# Side chain by side chain: a minibinder against GrpB

Here is our target, the glutamate-rich protein GrpB from Bacillales: MRKVEVCSYNEKWAQMFMEEAEKLNHIFRNEIVDIHHIGSTSVLGLKAKPTIDIMPVVNDINNVDKYNLEMQEIGYEPKGENGIPGRRYFQKGGDNRSHHVHIYQIGSYEIKRHLAFRDYLKSHTDEIKNYGELKEKLADIELKALEWYEENNNKSLNNRL

And here is our starting minibinder, 64 residues long: HDSPKQLVKKLKNVLPEIAESDMKGEHDHDGLLSQVLNIFKEFAENGDDEEAFEQMLEEFDTQI

Folding the sequences together gives this model.
Amino acid sequence: MRKVEVCSYNEKWAQMFMEEAEKLNHIFRNEIVDIHHIGSTSVLGLKAKPTIDIMPVVNDINNVDKYNLEMQEIGYEPKGENGIPGRRYFQKGGDNRSHHVHIYQIGSYEIKRHLAFRDYLKSHTDEIKNYGELKEKLADIELKALEWYEENNNKSLNNRL
Amino acid sequence: HDSPKQLVKKLKNVLPEIAESDMKGEHDHDGLLSQVLNIFKEFAENGDDEEAFEQMLEEFDTQI
């Protein structure tokens, strides 16, 4: 079953980003223009699922697929665009997601959106508690969704009497 | 009576709105949260598309 756990901020998340970013820089070399820690784990003090979101920015998104085998060798599953045109998406860790990688071409609006989210919360520490509480409510909804899906798709209760 | 693909698309539209409104100081999300719940409930009632359900969960995880 997929984990739906929002945790208190963990100081090791920044180190986990740096270690993984080094591996990605080695794989993509000169294709990477920049690499950012994004998402909730990039904001000091913010509650988050313990999955590190990483955003490499590349010169030419069409060159990324050449590295899919090297990404797989370090544990990533390539997902292509995964619903966002012009993205390359990778996930690592199976049901216990450890990292998500979102690759965009330089000039993509998605880069600005991710950075604006992160930078807003970093500069508005009084909002971090409110957003953390919202994330807990959303985790409860996700748990309910998992329960409803499993129940309606013939997950039988194997209880006797 | 939306298809699994239509439900995935609806979720992708609503989740960013929740996050963006909260960052603008709008902390009453009951209407939008109800929309998210209804999307998942409708999917569960129609659902035998595990791949589409996993995509919905991935979008949930990455947008929030």
């Amino acid at each position: 079953m997929r984990k739906v756990e929002v945790c208190s901020y963990n100081e090791k998340w920044a180190q986990m980003f740096m270690e993984e970013a080094e591996k990605l820089n080695h794989i993509f070399r000169n294709e990477i223009v920049d690499i950012h820690h994004i998402g909730s784990t990039s904001v000091l003090g913010l509650k988050a699922k313990p999955t590190i979101d990483i955003m490499p920015v590349v010169n030419d998104i069409n060159n990324v697929d050449k590295y899919n085998l090297e990404m797989q060798e370090i544990g990533y599953e390539p997902k292509g665009e995964n619903g966002i045109p012009g993205r390359r998406y990778f996930q690592k860790g199976g049901d216990n997601r450890s990292h998500h990688v979102h690759i965009y071409q330089i000039g993509s609006y998605e880069i600005k959106r991710h950075l604006a989210f992160r930078d807003y919360l970093k500069s508005h520490t009084d909002e971090i508690k409110n957003y953390g509480e919202l994330k807990e409510k959303l985790a409860d909804i996700e748990l309910k969704a998992l329960e409803w899906y499993e129940e309606n798709n013939n997950k039988s209760l194997n209880n006797r009497l | 009576h939306d298809s699994p693909k239509q439900l995935v698309k609806k979720l992708k539209n609503v989740l960013p709105e929740i996050a963006e409104s909260d960052m603008k100081g709008e902390h009453d999300h009951d209407g939008l949260l109800s929309q998210v719940l209804n999307i998942f409930k409708e999917f569960a009632e129609n659902g035998d598309d595990e791949e589409a359900f996993e995509q919905m969960l991935e979008e949930f995880d990455t947008q929030i």

Let's look at the site. Much of it is a helical stretch of the target carrying L134, L138, I141, L146, W148 and Y149. The binder's second and third helices lie along it, while its first helix reaches target F117 and Y120. Acidic residues on the third helix meet target R2, K49 and R97.

All the structures and effects on binding come from prediction, so take them as plausible guesses rather than measurements. We compare each design with the best so far, which I call the parent sequence.

## 1. E58D

We begin with E58D, and the modelled interaction gets stronger. This third-helix residue keeps its salt bridges to target R2 and R97, but now hydrogen-bonds to N82 instead of Y89, against which it rests. The shorter acid may simply fit better here. We carry the edit forward.

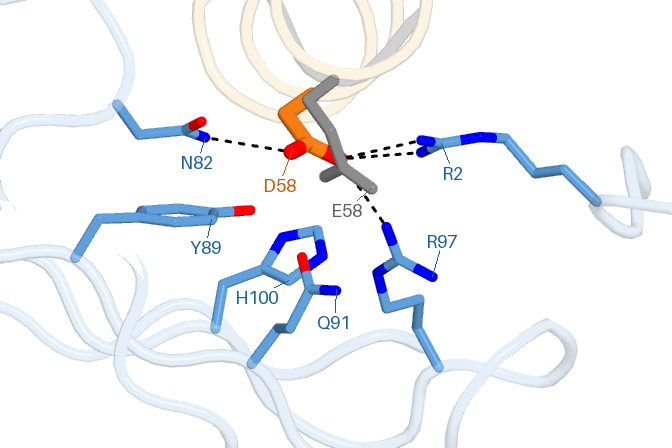
E58D near target R2, N82, Y89 and R97, with the old side chain gray, the new one orange and target residues blue. Dashes in these pictures mark polar contacts in a single prediction; some don't hold up in repeat predictions, and the text doesn't count them.

## 2. H27N+F60H

H27N+F60H comes out far behind in the prediction, with no reliable placement of the binder. In the parent sequence, loop residue H27 hydrogen-bonds to target E127, and third-helix F60 lies against target L138, I141 and E142. Polar histidine may suit that largely greasy patch poorly, though this pair cannot separate the edits.

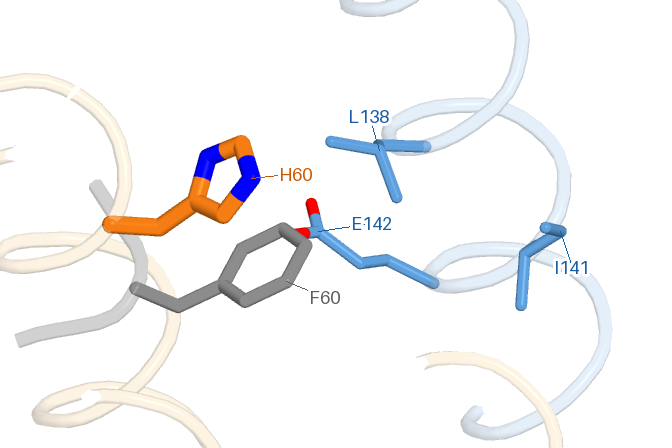
F60H beside target L138, I141 and E142.

## 3. L33A+F60W

With L33A+F60W, the modelled interaction gets much weaker, and the pose is uncertain. Binder L33, on the second helix, normally covers target L134, K137, L138 and I141. Alanine probably leaves a gap, while tryptophan at binder position 60 may crowd the same patch. Either could be responsible.

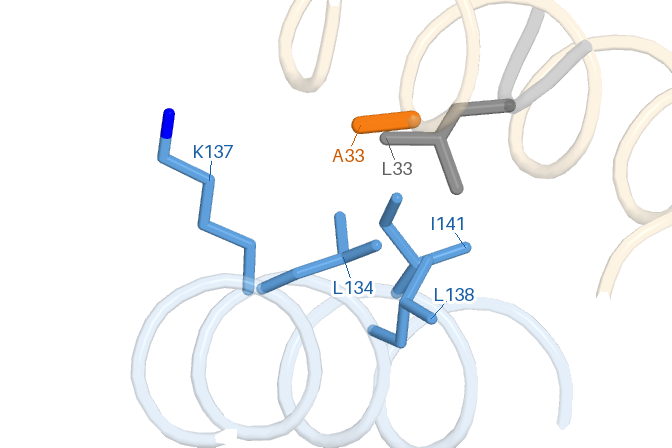
L33A among target L134, K137, L138 and I141.

## 4. E45H+Q63E

Next is E45H+Q63E, which falls behind in the prediction. Binder position 45 only grazes target N152, before and after. Near the binder's tail, E63 gains a salt bridge to target R113, but elsewhere binder M23 loses its backbone hydrogen bond to target Y120. So a new salt bridge does not guarantee a better design.

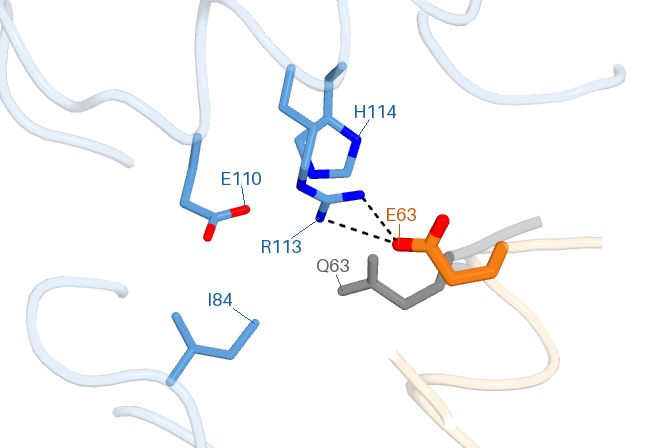
Q63E with target I84, E110, R113 and H114.

## 5. I64T

I64T makes the modelled interaction far weaker, leaving no trustworthy pose. The binder's last residue, I64, rests on target K135 and L138 and makes a backbone hydrogen bond to K135. Threonine is smaller and brings a hydroxyl, which plausibly spoils a nonpolar contact.

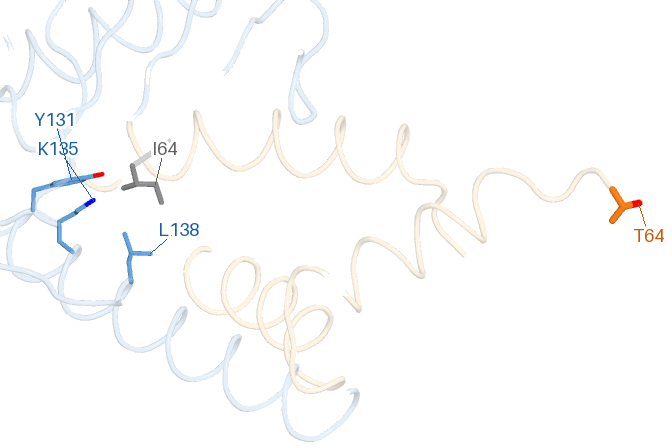
I64T laid onto the earlier design's pose, near target Y131, K135 and L138.

## 6. H27K+K41V

The prediction puts H27K+K41V far behind and cannot settle on a binding arrangement. The parent sequence has H27 against target E127 and N130, and second-helix K41 against target W148. Lysine may not reproduce the histidine's contacts, and valine may lack reach, but we cannot tell which matters more.

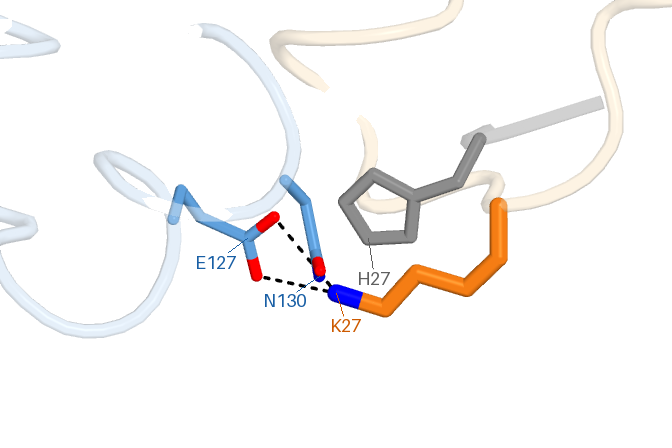
H27K next to target E127 and N130.

## 7. F40W

With F40W, the modelled interaction gets weaker. On the binder's second helix, phenylalanine spans target I141, A145 and W148. Tryptophan keeps A145 and W148 but loses I141, and nearby binder L37 loses target K144. The larger ring seems to disturb how this helix sits.

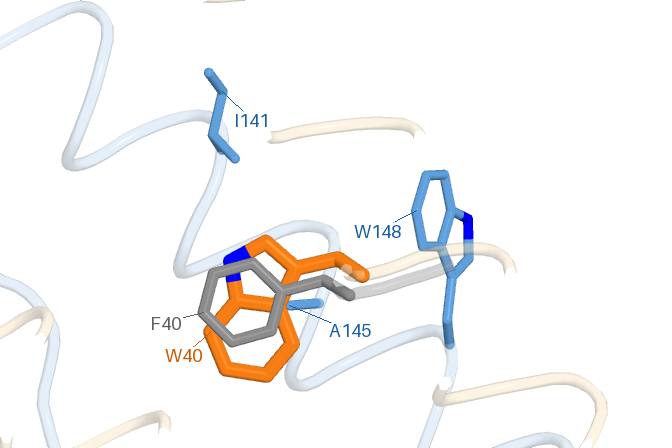
F40W with target I141, A145 and W148.

## 8. M23R+F53R

M23R+F53R lands far behind in the prediction. On the first helix, R23 keeps target Y120 but gives up F117. On the third, R53 keeps target Y149 but gives up L146. Both edits put charge where nonpolar side chains met, a likely cost that we cannot divide between them.

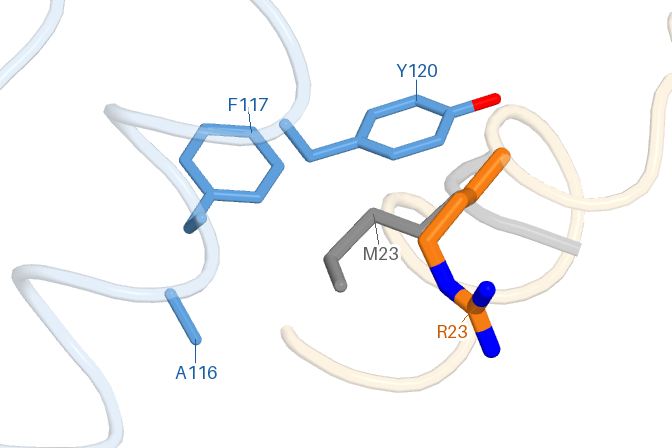
M23R beside target A116, F117 and Y120.

## 9. F60H

Now take F60H alone: the modelled interaction is much weaker, with no dependable pose. This edit is therefore enough to produce the kind of drop we saw in design 2, whatever H27N does. Target L138 and I141 apparently need more from this position than just a ring, with phenylalanine's shape and hydrophobicity both likely to count.

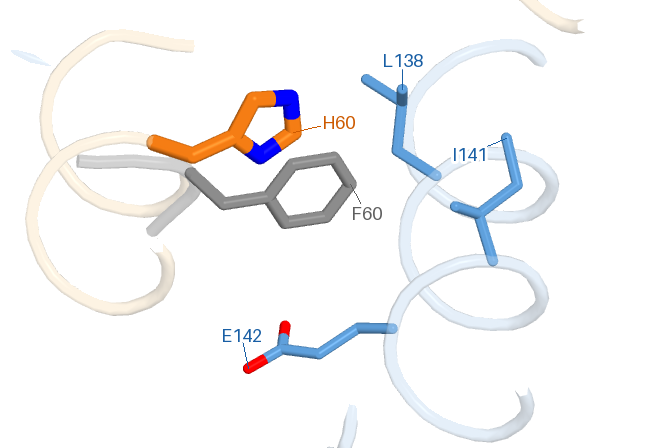
F60H laid onto the earlier design's pose, by target L138, I141 and E142.

## 10. P16Q+D49W

P16Q+D49W comes out behind in the prediction. First-helix P16 rests on target R113, which glutamine hardly reaches, and binder loop position 49 only brushes target Y149 with either side chain. The tryptophan adds bulk with little return, and elsewhere binder L33 loses target L134. These contacts do not single out a cause.

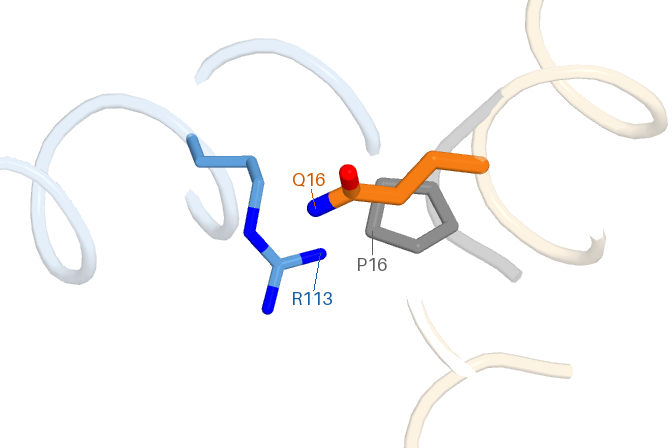
P16Q near target R113.

## 11. I18A+F60N

For I18A+F60N, the modelled interaction weakens sharply, and the binder cannot be placed with confidence. Alanine trims a first-helix side chain that touches target L134, while asparagine replaces the ring covering target L138 and I141. Given design 9, I suspect position 60, though I18A may contribute.

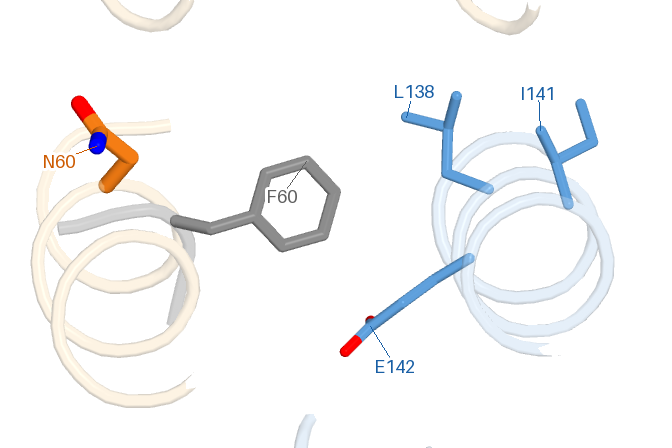
F60N with target L138, I141 and E142.

## 12. D22V+I64V

D22V+I64V comes out far ahead in the prediction. First-helix D22 sits near target E127, acid against acid. Valine removes that repulsion, keeps target Y131, and adds contact with F117 and a backbone hydrogen bond to Y120. At the tail, V64 still holds target K135 and L138.

Position 22 looks the likelier source of the gain, but it is not tested alone. Notice, too, that valine is about threonine's size, which points to polarity as the trouble in design 5. Both edits join the parent sequence.

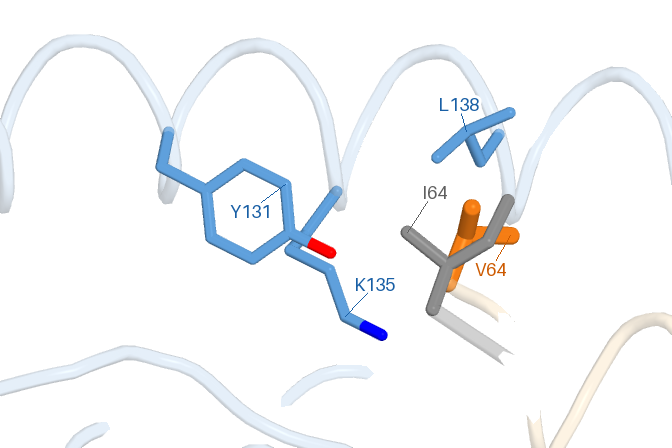
I64V beside target Y131, K135 and L138.

## 13. I18Y

I18Y weakens the modelled interaction. Binder I18 now only skims target L134 and L138, whereas tyrosine settles against L138 and I141. But binder A19 and V22 both lose target F117 and pick up L134, so making room for the ring appears to displace the first helix.

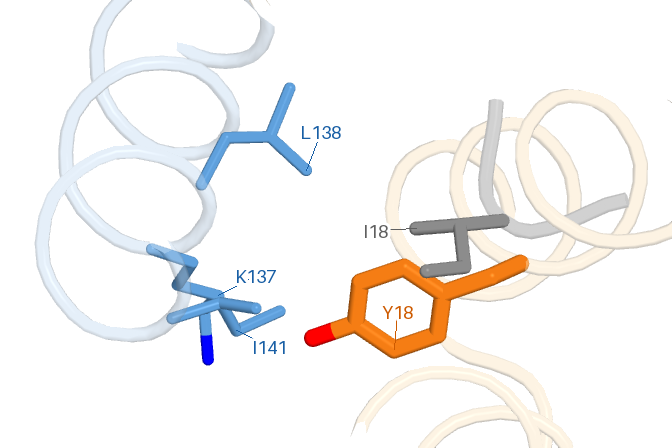
I18Y, with the old binder laid onto the new pose, near target K137, L138 and I141.

## 14. E50D+L57F

E50D+L57F finishes about level in the prediction. On the third helix, D50 adds a hydrogen bond to target Y149 and a salt bridge to K155. F57 reaches target V4 and L146 but loses leucine's backbone hydrogen bond to R2. Binder V64 also loses target L138, so gains and losses may cancel. We keep neither edit.

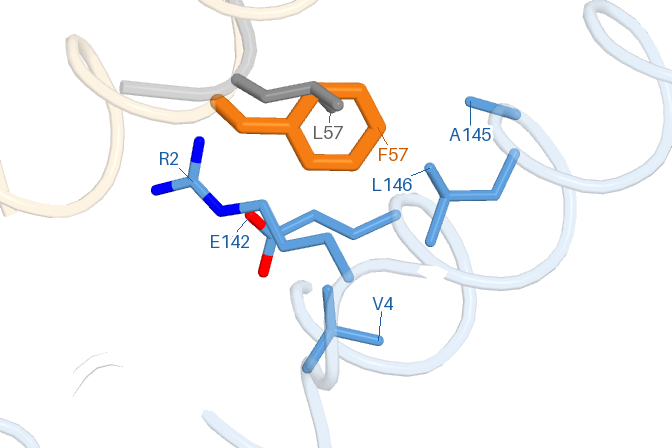
L57F among target R2, V4, E142 and L146.

## 15. K41T

With K41T, the design drops behind in the prediction. Both side chains touch target W148, so the contacts alone do not explain this. Lysine's long chain may cover the ring better, or a beta-branched residue, like the valine in design 6, may sit less comfortably in the helix.

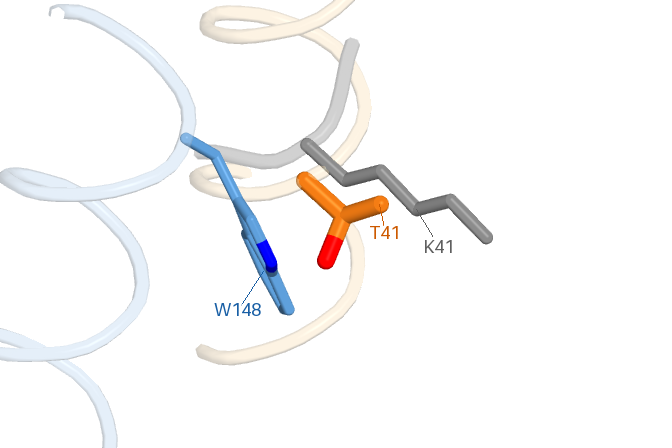
K41T against target W148.

## 16. L57H

L57H gives a weaker modelled interaction. Histidine stays against target R2 and E142, touches L146 and hydrogen-bonds to E142, but the backbone hydrogen bond to R2 is gone. Since phenylalanine is tolerated in design 14, the cost may lie in partly burying a polar ring.

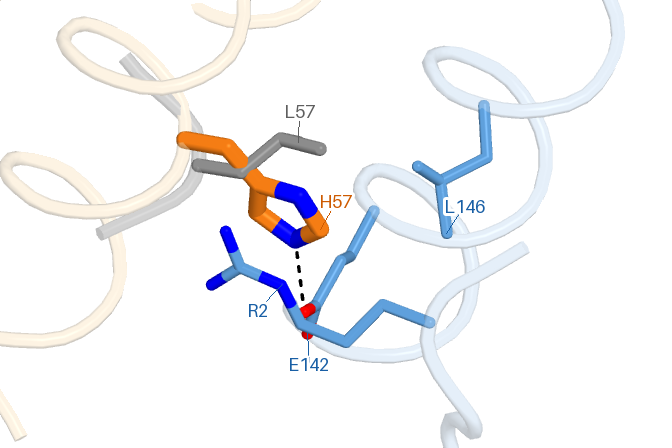
L57H beside target R2, E142 and L146.

## 17. E50W+D61W

The prediction places E50W+D61W behind. Both tryptophans find new surface, including target M1 and L146 for W50, and target V6 and L138 for W61. However, D61's salt bridges to target R2 and K49 disappear, as does E50's backbone hydrogen bond to target Y149. Binder F53 also loses target L146 and Y149. The added bulk apparently does not repay those losses.

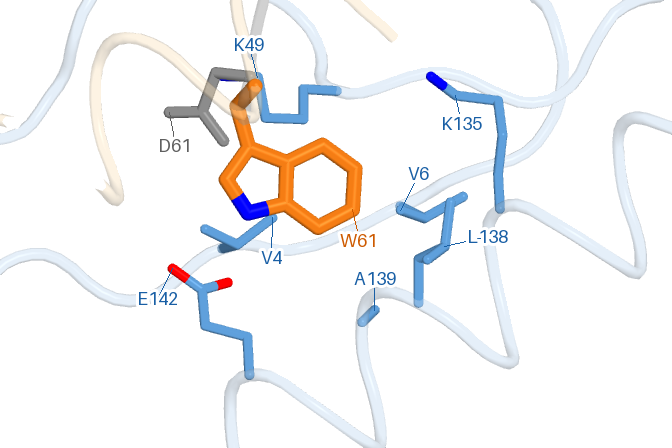
D61W among target V6, K49, L138, A139 and E142.

## 18. Q55T+Q63L

Q55T+Q63L leaves the modelled interaction essentially unchanged. On the third helix, T55 stays against target N82 and adds a hydrogen bond to it. L63 trades glutamine's hydrogen bond to target R113 for backbone hydrogen bonds to Y131 and K135. It looks like an even exchange, and the parent sequence stands.

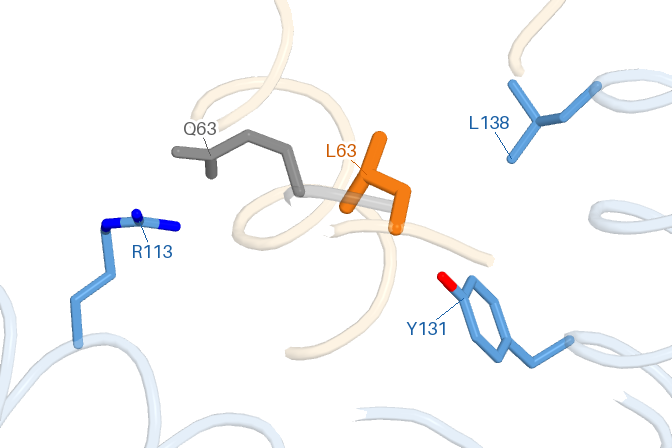
Q63L near target R113, Y131 and L138.

## 19. E59L

With E59L, the modelled interaction gets stronger. This third-helix position gives up a salt bridge to target R87 but remains against I84, and binder L57 gains contact with target L146. Leucine is presumably a better neighbor for isoleucine than a charged side chain is. We keep the edit.

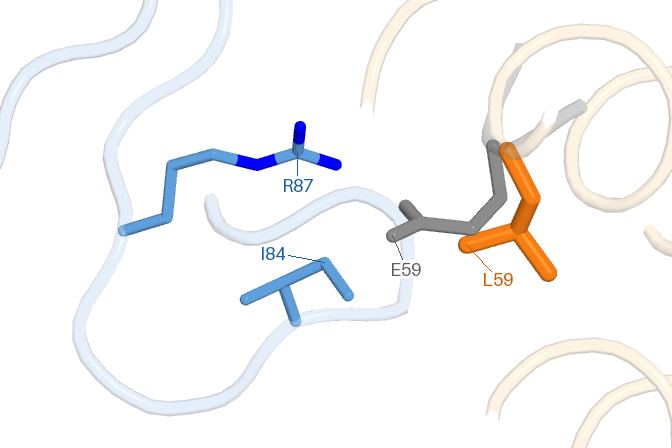
E59L beside target I84 and R87.

## What GrpB wants from a binder

Our best design carries D22V+E58D+E59L+I64V and comes out far ahead of the start, with a confidently predicted interface: HDSPKQLVKKLKNVLPEIAESVMKGEHDHDGLLSQVLNIFKEFAENGDDEEAFEQMLDLFDTQV

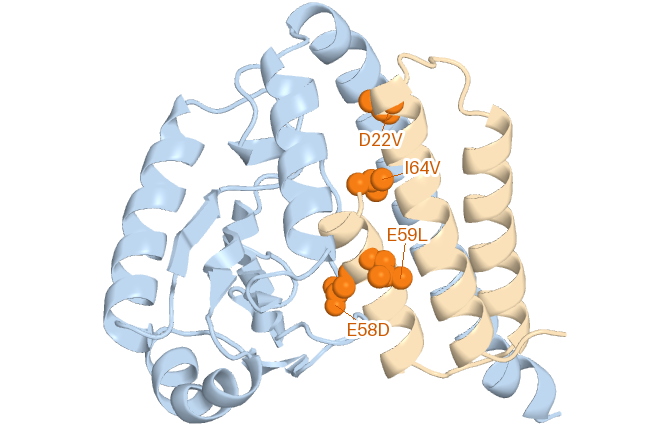
The whole final complex, with the target pale blue, the binder pale orange and the side chains that differ from the start as orange spheres.

So what should you take away? The predictions favor well-fitted nonpolar side chains along the target's helical stretch from L134 to Y149, supplied by binder L33, L37, F40, F53, L57 and F60. Single edits support phenylalanine at 40 and 60, leucine over histidine at 57, and lysine at 41 against target W148. At position 64, valine or isoleucine suits target L138.

Around that core, they favor matching the local chemistry. That means nonpolar V22 and M23 by target F117, and leucine at 59 by target I84. It also means acids at binder positions 54, 58 and 61 facing target R2, K49 and R97, with aspartate preferred at 58.

Finally, the predictions argue against polar side chains at 60 and 64, larger rings at 18 and 40, and threonine at 41. Paired edits suggest, less firmly, avoiding an acid at 22, arginine at 23 and 53, and tryptophan at 50 and 61. Whenever an edit adds a contact, check what it displaces.